The target surface in question is a patchwork of short stretches of helix and loop, with acidic side chains, a few arginines and some hydrophobic residues. It belongs to a DUF3368 domain-containing protein from Bacteroidota, and the sequence shown may be just one domain. Every structure and outcome here is computed, and none has been checked by experiment.

The target sequence is: MIDRIIVADTSVLIALSNIDQLEILKHVYQFIYVTKEVSEEFGEDLPSWIKIEEVKDNKKIELLQLELDRGEASSIVLAIEQENSQLIIDERKGRGIARRMGIKIIGLLGVIIMAKEKGIIQNVRPILKKLEEVGFRISVNLKRKILQRTGEI

The binder is a nanobody, which starts as: QVQLVESGGGLVQAGGSLRLSCAASGRTDSIRTMGWFRQAPGKEREFVAAIVLDDGGTYYADSVKGRFTISRDNAKNTVYLQMNSLKPEDTAVYYCAARFRSSFGLFDPRLYKYWGQGTQVTVSS

A model of the two together, with the target as the first chain:
């Protein structure tokens, strides 16, 4: 049985850590993987359920770095190197590249919605507020759609 | 391959104003966000303001809203921080920062790849 490997970019770790909700990832996925580059950008000790993997194809990272930062580039390459993977990524250009390379992607807000739907969190609204307080941009229209989907309006 | 140079720091009385400048050089075509952070002695570097170059959106820490304004020179890769109604609590080294991301995480310094050397701002009471 081949389990899906969940790869996360730096911005997801920072966002959830800054609002003290990093454990959402553990409860949704049990284990996630980050590249060495992502771990270095994050700069804090990682819990044991976040595994650090080295990317094998550094030339692909160098090519993607022409348009992306190193954390995003390395995360995309790690996802490609896995037989079955999903990448948690929010940057528009990085998402586009990953999608065209056949990588299954999800954004941070999608993970939070899934956490609510699985009963891991009670409400999404307080999480969205905390994310905005730490500098995450969420449009009024997107926030409304999320809250409607989760039954919080 | 991006160099950032701050200027405009100095000593000013409480209630006064200063304008900081940050000039970017090198591979500036990939910059998506520029911002200002500050660090007081014994404290962590904290977010002050940012501008997203793609859409011109501006963002501020709550402590400076209404007093500070970030702006850019449309013809150059230069950003400015106009600091009005300065308080002793604004005393810090101010750093210009840049990154290739336009996504979330504007307030966290770990997502900024390039940094200036810093300029001292001192607000006396």
């Amino acid at each position: 049985m081949i389990d899906r490997i969940i790869v996360a970019d730096t911005s997801v770790l920072i966002a959830l850590s800054n609002i003290d909700q990093l454990e959402i990832l553990k409860h949704v996925y049990q284990f996630i993987y980050v590249t060495k580059e992502v771990s270095e950008e994050f700069g804090e000790d990682l819990p044991s359920w976040i595994k650090i993997e080295e990317v094998k194809d550094n030339k692909k990272i160098e090519l993607l770095q022409l348009e992306l930062d190193r954390g995003e580039a390395s995360s995309i390459v790690l996802a490609i190197e896995q037989e079955n993977s999903q990448l948690i990524i929010d940057e528009r250009k990085g998402r586009g590249i990953a999608r065209r390379m056949g990588i299954k992607i999800i954004g941070l807000l999608g993970v939070i919605i899934m956490a609510k739907e699985k009963g891991i969190i009670q409400n999404v609204r307080p999480i969205l507020k905390k994310l905005e307080e730490v500098g995450f941009r969420i449009s009024v229209n997107l926030k409304r759609k999320i809250l409607q989907r989760t039954g919080e309006i | 391959q991006v160099q950032l140079v701050e200027s405009g720091g100095g000593l000013v009385q409480a209630g006064g104003s200063l304008r900081l400048s940050c000039a970017a050089s090198g591979r500036t075509d990939s910059i998506r966000t520029m911002g200002w952070f500050r660090q007081a002695p014994g404290k962590e570097r904290e977010f002050v303001a940012a501008i997203v170059l793609d859409d011109g959106g501006t963002y501020y820490a709550d402590s400076v809203k209404g007093r500070f304004t970030i702006s850019r020179d449309n013809a150059k890769n230069t950003v400015y921080l106009q600091m009005n109604s300065l308080k002793p609590e604004d005393t810090a080294v101010y750093y210009c920062a840049a990154r290739f991301r336009s996504s979330f995480g504007l307030f966290d310094p770990r997502l900024y790849k390039y940094w200036g050397q810093g300029t001292q701002v001192t607000v006396s009471s």

Residues are numbered sequentially along each chain, with no antibody numbering scheme. Each variant is built on the best design so far, called the current lead.

The first variant is S30→T/F104→Y, in the binder's CDR1 and CDR3 loops. The starting design cannot be placed reliably on the target, so neither old residue has known contacts. Once the pair is in the sequence, predicted affinity is higher, and this becomes the current lead. T30 only grazes target L66. Y104 lies against target S11, V12, A15, D90 and F136, hydrogen bonding to S11, D90 and the backbone of S11 and V12. The added hydroxyl plausibly fixes the ring in this partly polar site, though the two substitutions are not tested separately.

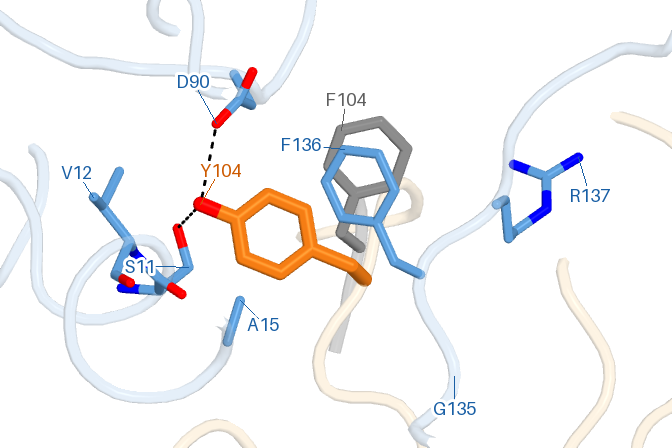
F104→Y beside target S11, V12, A15, D90 and F136, with the old side chain gray, the new one orange and target residues blue. In every panel, a dashed line is a polar contact in that particular model; the text goes by what most predictions agree on, which may be fewer bonds.

Next comes D54→R/D55→S in CDR2. Binder D54 has no stable contact, while D55 forms a salt bridge with target R137. This variant is predicted to bind much less strongly than the current lead. The model can no longer settle on a pose. Removing two negative charges and adding a positive one probably suits the neighborhood of R137 poorly.

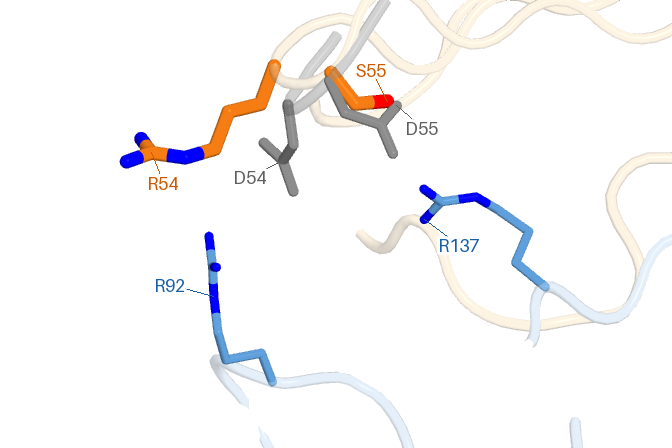
D54→R/D55→S laid onto the earlier design's pose, with target R92 and R137.

F100→R replaces a CDR3 ring that rests on target L68 and D69. After this substitution, computed affinity is higher, and the variant takes over as lead. R100 lies along target E67 and L68 and hydrogen bonds to the backbone of Q65, L66 and E67. Elsewhere, binder K113 gains a salt bridge with target E41, and Y104 loses its bond to the S11 backbone. Arginine has the reach and the donors to engage several backbone carbonyls at once, which likely explains the gain.

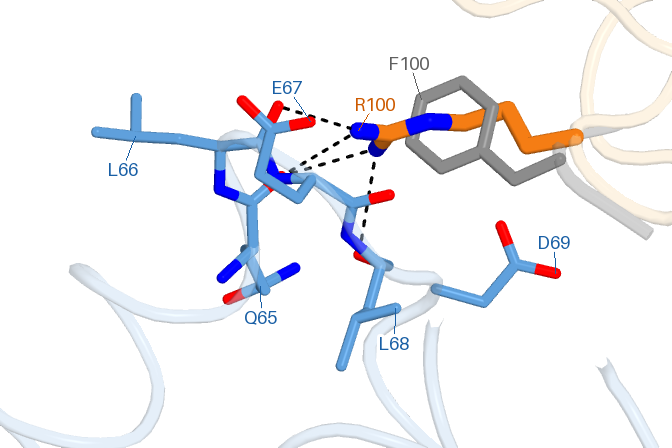
F100→R with target residues Q65 through D69.

S103→K alters a CDR3 serine that hydrogen bonds to target E91 through both its backbone and its side chain. With lysine in the sequence, expected affinity is far lower. No dependable pose remains. A lysine near a glutamate sounds attractive, but this position probably needs a small residue that can sit close.

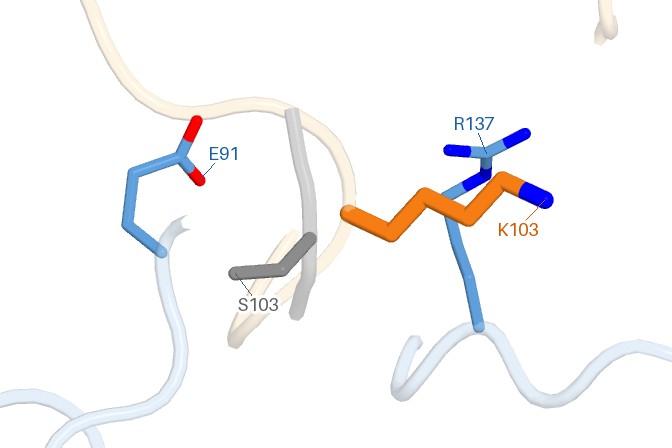
S103→K laid onto the earlier design's pose, with target E91 and R137.

In V52→K/D108→V, the CDR2 valine being replaced leans on target R137, and the CDR3 aspartate touches I14 and hydrogen bonds to N18. In the model, this variant seems to bind far more weakly than the current lead. Its placement becomes uncertain. Lysine may repel R137, and valine cannot keep the side-chain bond to N18; either could be responsible.

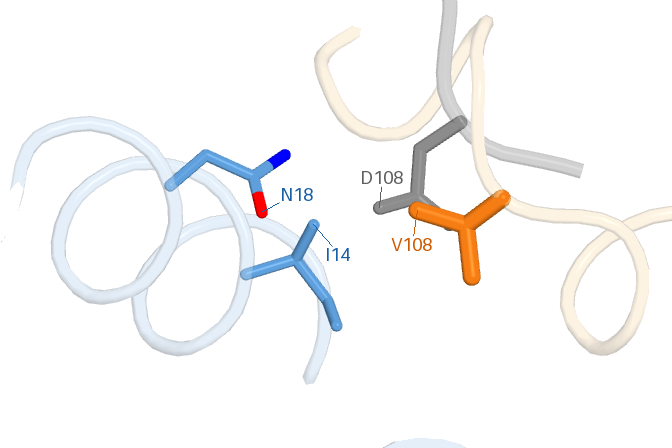
D108→V with target I14 and N18.

G57→E adds a side chain at a CDR2 position with no lasting target contact. After the substitution, predicted affinity is higher, and E57 is carried forward. It forms a salt bridge with target R137, already the partner of binder D55. As this is the only substitution, the extra charge pairing is the likely cause.

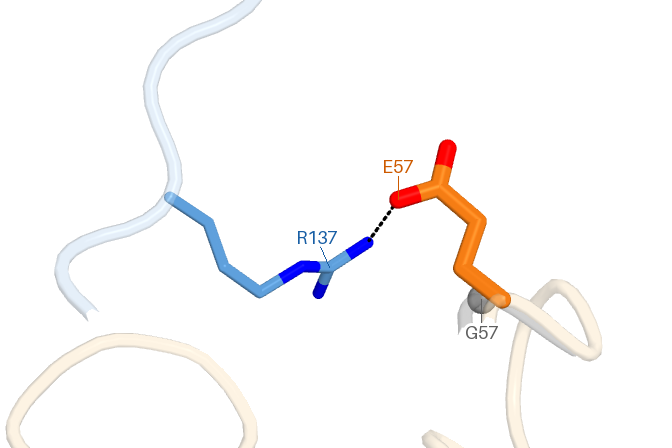
G57→E with target R137.

R100→D reverses the charge of the binder arginine that now bonds to the target backbone from Q65 to L68. Once aspartate is in place, modelled affinity is much lower. D100 sits near the like charge of target D69. The K113 salt bridge with E41 also goes, as does a backbone hydrogen bond between binder G105 and target G135. Repulsion probably compounds the loss of arginine's donors.

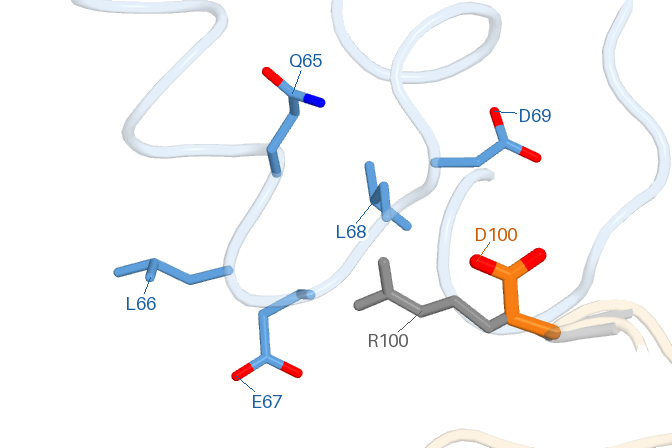
R100→D with target residues Q65 through D69.

V52→D/E57→Y/Y59→E/R100→F changes the same arginine along with three binder residues around target R137: V52 touches it, E57 pairs with its charge, and Y59 both lies against it and hydrogen bonds to it. The variant appears, by prediction, to bind far less strongly than the current lead. D52 makes a salt bridge with R137 and Y57 rests against it, but E59 finds no partner. F100 merely touches target D69, and binder R101 and L111 lose contact with target E91 and S11. The lost backbone bonds at position 100 are a reasonable suspect, though the blame cannot be divided.

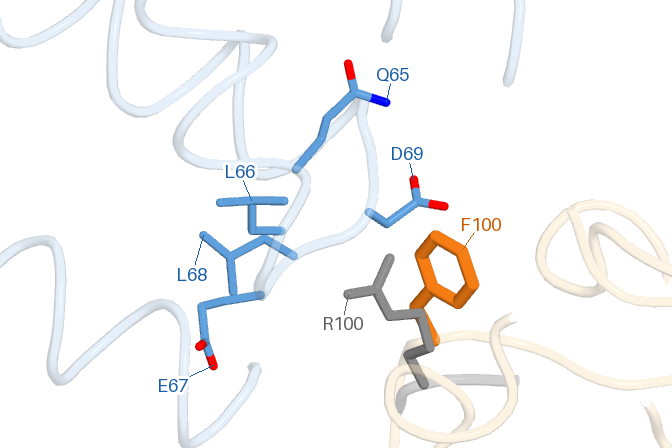
R100→F with target residues Q65 through D69.

R100→N/F107→V shortens both the backbone-binding arginine and a CDR3 phenylalanine that covers target V134 and G135. After these substitutions, predicted affinity is lower. N100 hydrogen bonds to target D69 instead, and V107 reaches only V134. Binder Y59, R101 and G105 also lose contacts. Both replacements may be too short for their predecessors' jobs.

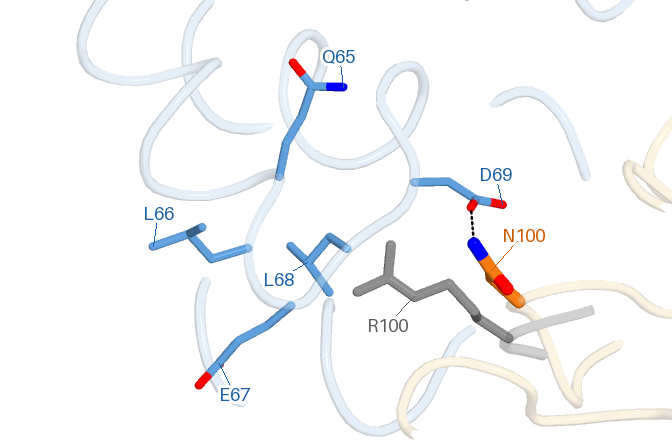
R100→N with target residues Q65 through D69.

R100→Q/K113→S again replaces the arginine, together with the CDR3 lysine that touches target D69 and forms a salt bridge with E41. With both in the sequence, computed affinity falls. Q100 lies on target L68 and D69 and hydrogen bonds with D69, as does S113, while binder R101 slips off E91. Neutral polar residues evidently find partners here, but perhaps cannot replace two positive charges facing an acidic surface.

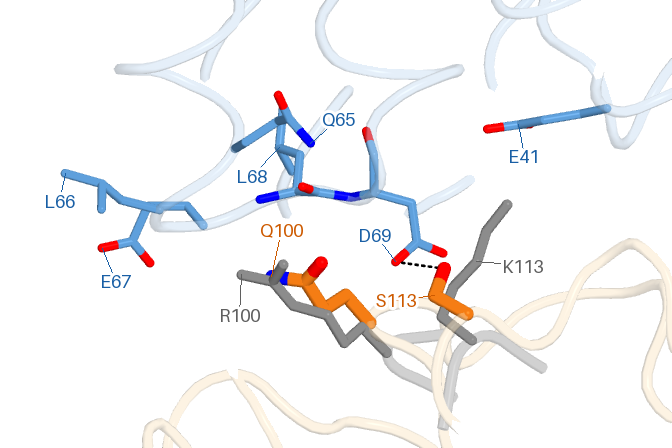
R100→Q/K113→S with target E41 and Q65 through D69.

V52→I/Y59→F modifies two binder residues that press against target R137, the tyrosine also hydrogen bonding to it. This variant is predicted to bind about as strongly as the current lead, which stays in place. I52 and F59 both keep touching R137, although the hydroxyl's bond is gone, along with the backbone bond from binder G105 to target G135. Packing may matter more at position 59 than the hydroxyl does.

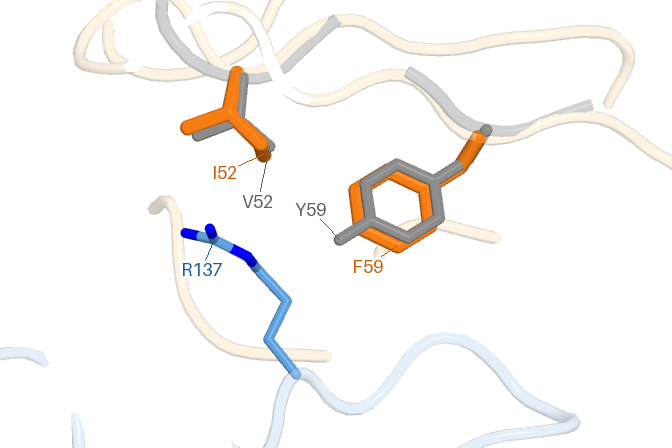
V52→I/Y59→F with target R137.

D54→E/L106→Q changes a CDR2 aspartate with no consistent contact and a CDR3 leucine that rests on target R137. After the pair, expected affinity is higher, giving a new lead. Neither new residue holds a steady contact, but the pose shifts. Binder R32 bonds to the backbone of target E67, and E57 and T58 add contacts with R137. Meanwhile R100 loses its bond to L66, and R101 loses target E72 and E91. These mixed changes do not clearly explain the gain.

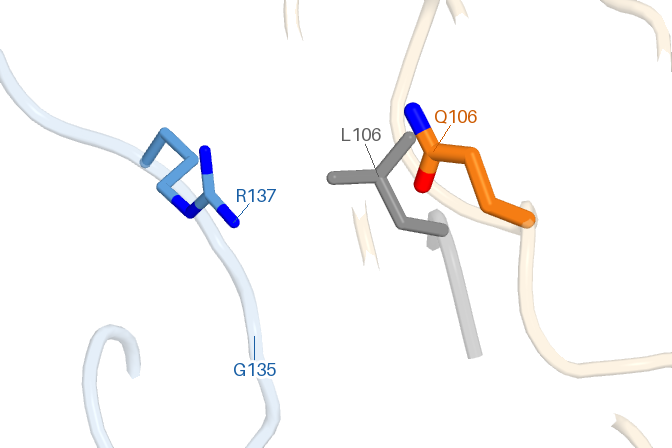
L106→Q with target G135 and R137.

R100→F is now tried alone, in a pose where the arginine bonds to the backbone of target Q65 and L68 and touches D69. Once phenylalanine is back, predicted affinity is far lower. F100 just brushes target E91, and renewed contact between binder F107 and target V134 does not compensate. This isolates position 100, and suggests that a ring without donors or charge cannot hold this stretch of the target as arginine does.

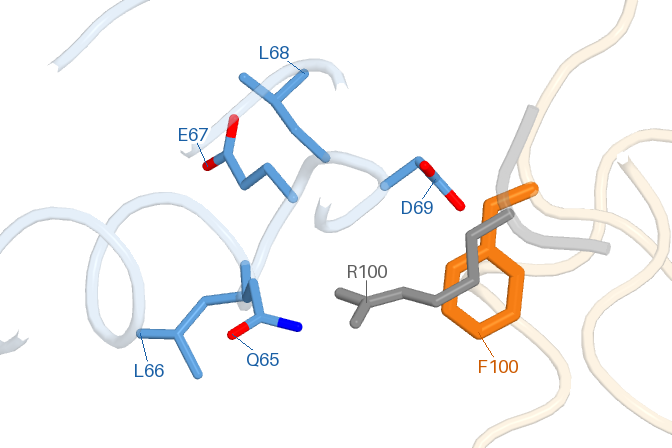
R100→F with target residues Q65 through D69.

D29→S/R99→G/D108→E/K113→S changes one CDR1 residue and three in CDR3, none of which steadily touches the target in the current lead. The variant is computed to bind more strongly, and all four substitutions are kept. E108 touches target I14 and hydrogen bonds to N18, and S113 bonds to D69, while S29 and G99 make no stable contact. Binder R27 gains a salt bridge with target E67, and V52 and D55 return to R137, though the contacts that R32, E57 and T58 gained in the shift disappear. Glutamate's extra reach may help, but no single substitution can be credited.

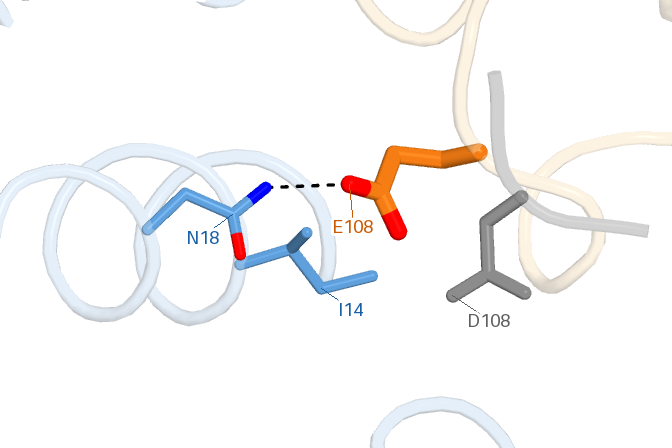
D108→E with target I14 and N18.

R27→W/T30→Y/E54→Y/Y104→K touches all three binder loops. R27 and T30 contact target E67, and E54 now forms a salt bridge with R92. Y104 nestles among target S11, I14, A15, V134, G135 and F136, hydrogen bonding to N18. After these substitutions, modelled affinity is much lower. The binder has no reliable placement. Losing two salt bridges and putting a charge into a largely hydrophobic pocket could each contribute.

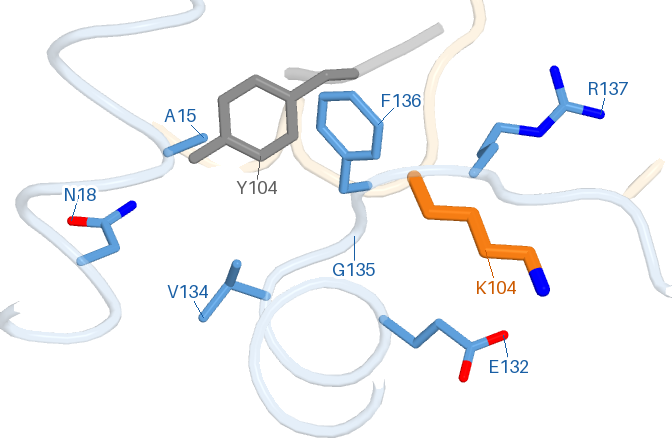
Y104→K laid onto the earlier design's pose, with target A15, N18 and V134 through R137.

Y104→R/F107→L replaces that same pocket tyrosine and the binder phenylalanine lying over target V134 and G135. With these in the sequence, predicted affinity drops sharply. The pose is again unresolved. Arginine, like lysine, probably fits the pocket badly, although neither is tested alone and leucine may also cover less surface than the ring.

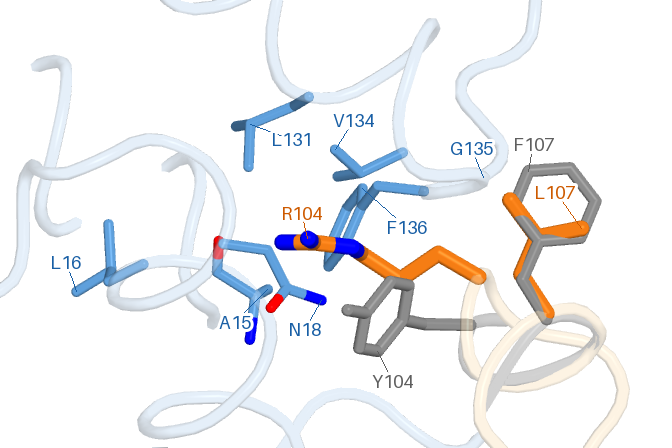
Y104→R/F107→L laid onto the earlier design's pose, with target A15, N18 and V134 through F136.

V52→Y/D55→S alters two binder contacts with target R137, the valine's packing and the aspartate's salt bridge. This variant seems, in the model, to bind far less strongly than the current lead. It yields no trustworthy pose. Tyrosine may crowd the site, and since both variants containing S55 fare very badly, the lost salt bridge is also a likely factor.

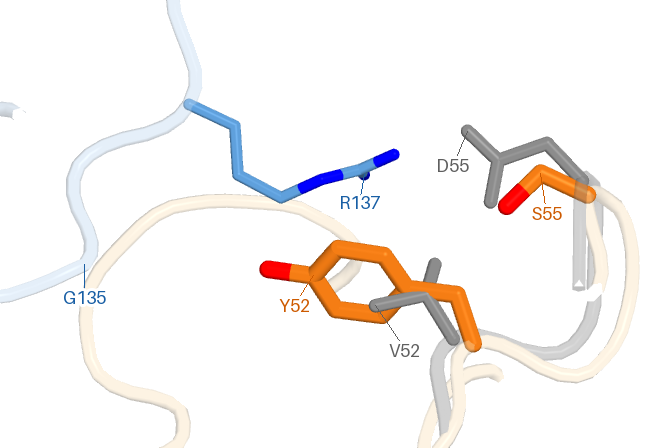
V52→Y/D55→S laid onto the earlier design's pose, with target G135 and R137.

The best design overall is the lead completed by D29→S/R99→G/D108→E/K113→S, which also carries S30→T, D54→E, G57→E, F100→R, F104→Y and L106→Q. Its interface is predicted with confidence, and its computed binding is far better than that of the start.

Its sequence is: QVQLVESGGGLVQAGGSLRLSCAASGRTSTIRTMGWFRQAPGKEREFVAAIVLEDGETYYADSVKGRFTISRDNAKNTVYLQMNSLKPEDTAVYYCAAGRRSSYGQFEPRLYSYWGQGTQVTVSS

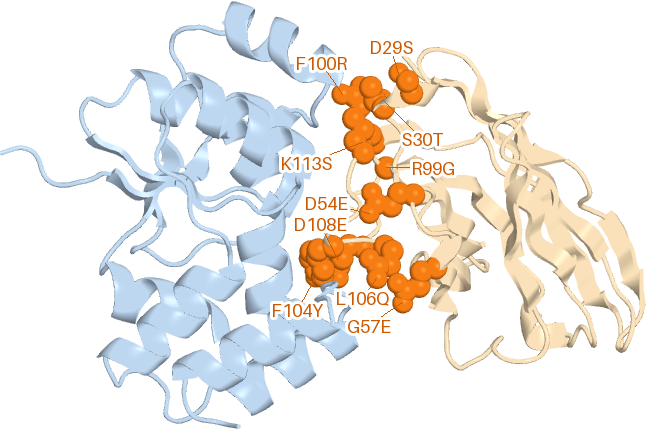
The whole final complex, with the target pale blue, the binder pale orange and side chains that differ from the start as orange spheres.

The predictions favor a binder whose CDR3 carries most of the interface. The clearest preferences are arginine at 100, bonding to the target backbone at Q65 and L68, and a small serine at 103 against target E91. With less isolated evidence, they favor tyrosine at 104 in the pocket between target A15 and F136, phenylalanine at 107 over V134 and G135, and glutamate at 108 beside N18. Binder R27, R101 and R110 also pair with acidic target residues in the model, though R101 and R110 are never varied.

In CDR2, the predictions favor acids at 55 and 57 facing target R137, with E54 near R92. Valine or isoleucine at 52 and an aromatic ring at 59 complete the packing around R137. They argue against an acid or phenylalanine at 100 and lysine at 103. More tentatively, they also disfavor positive charge at 52, 54 or 104, a bulky ring at 52, and giving up D55.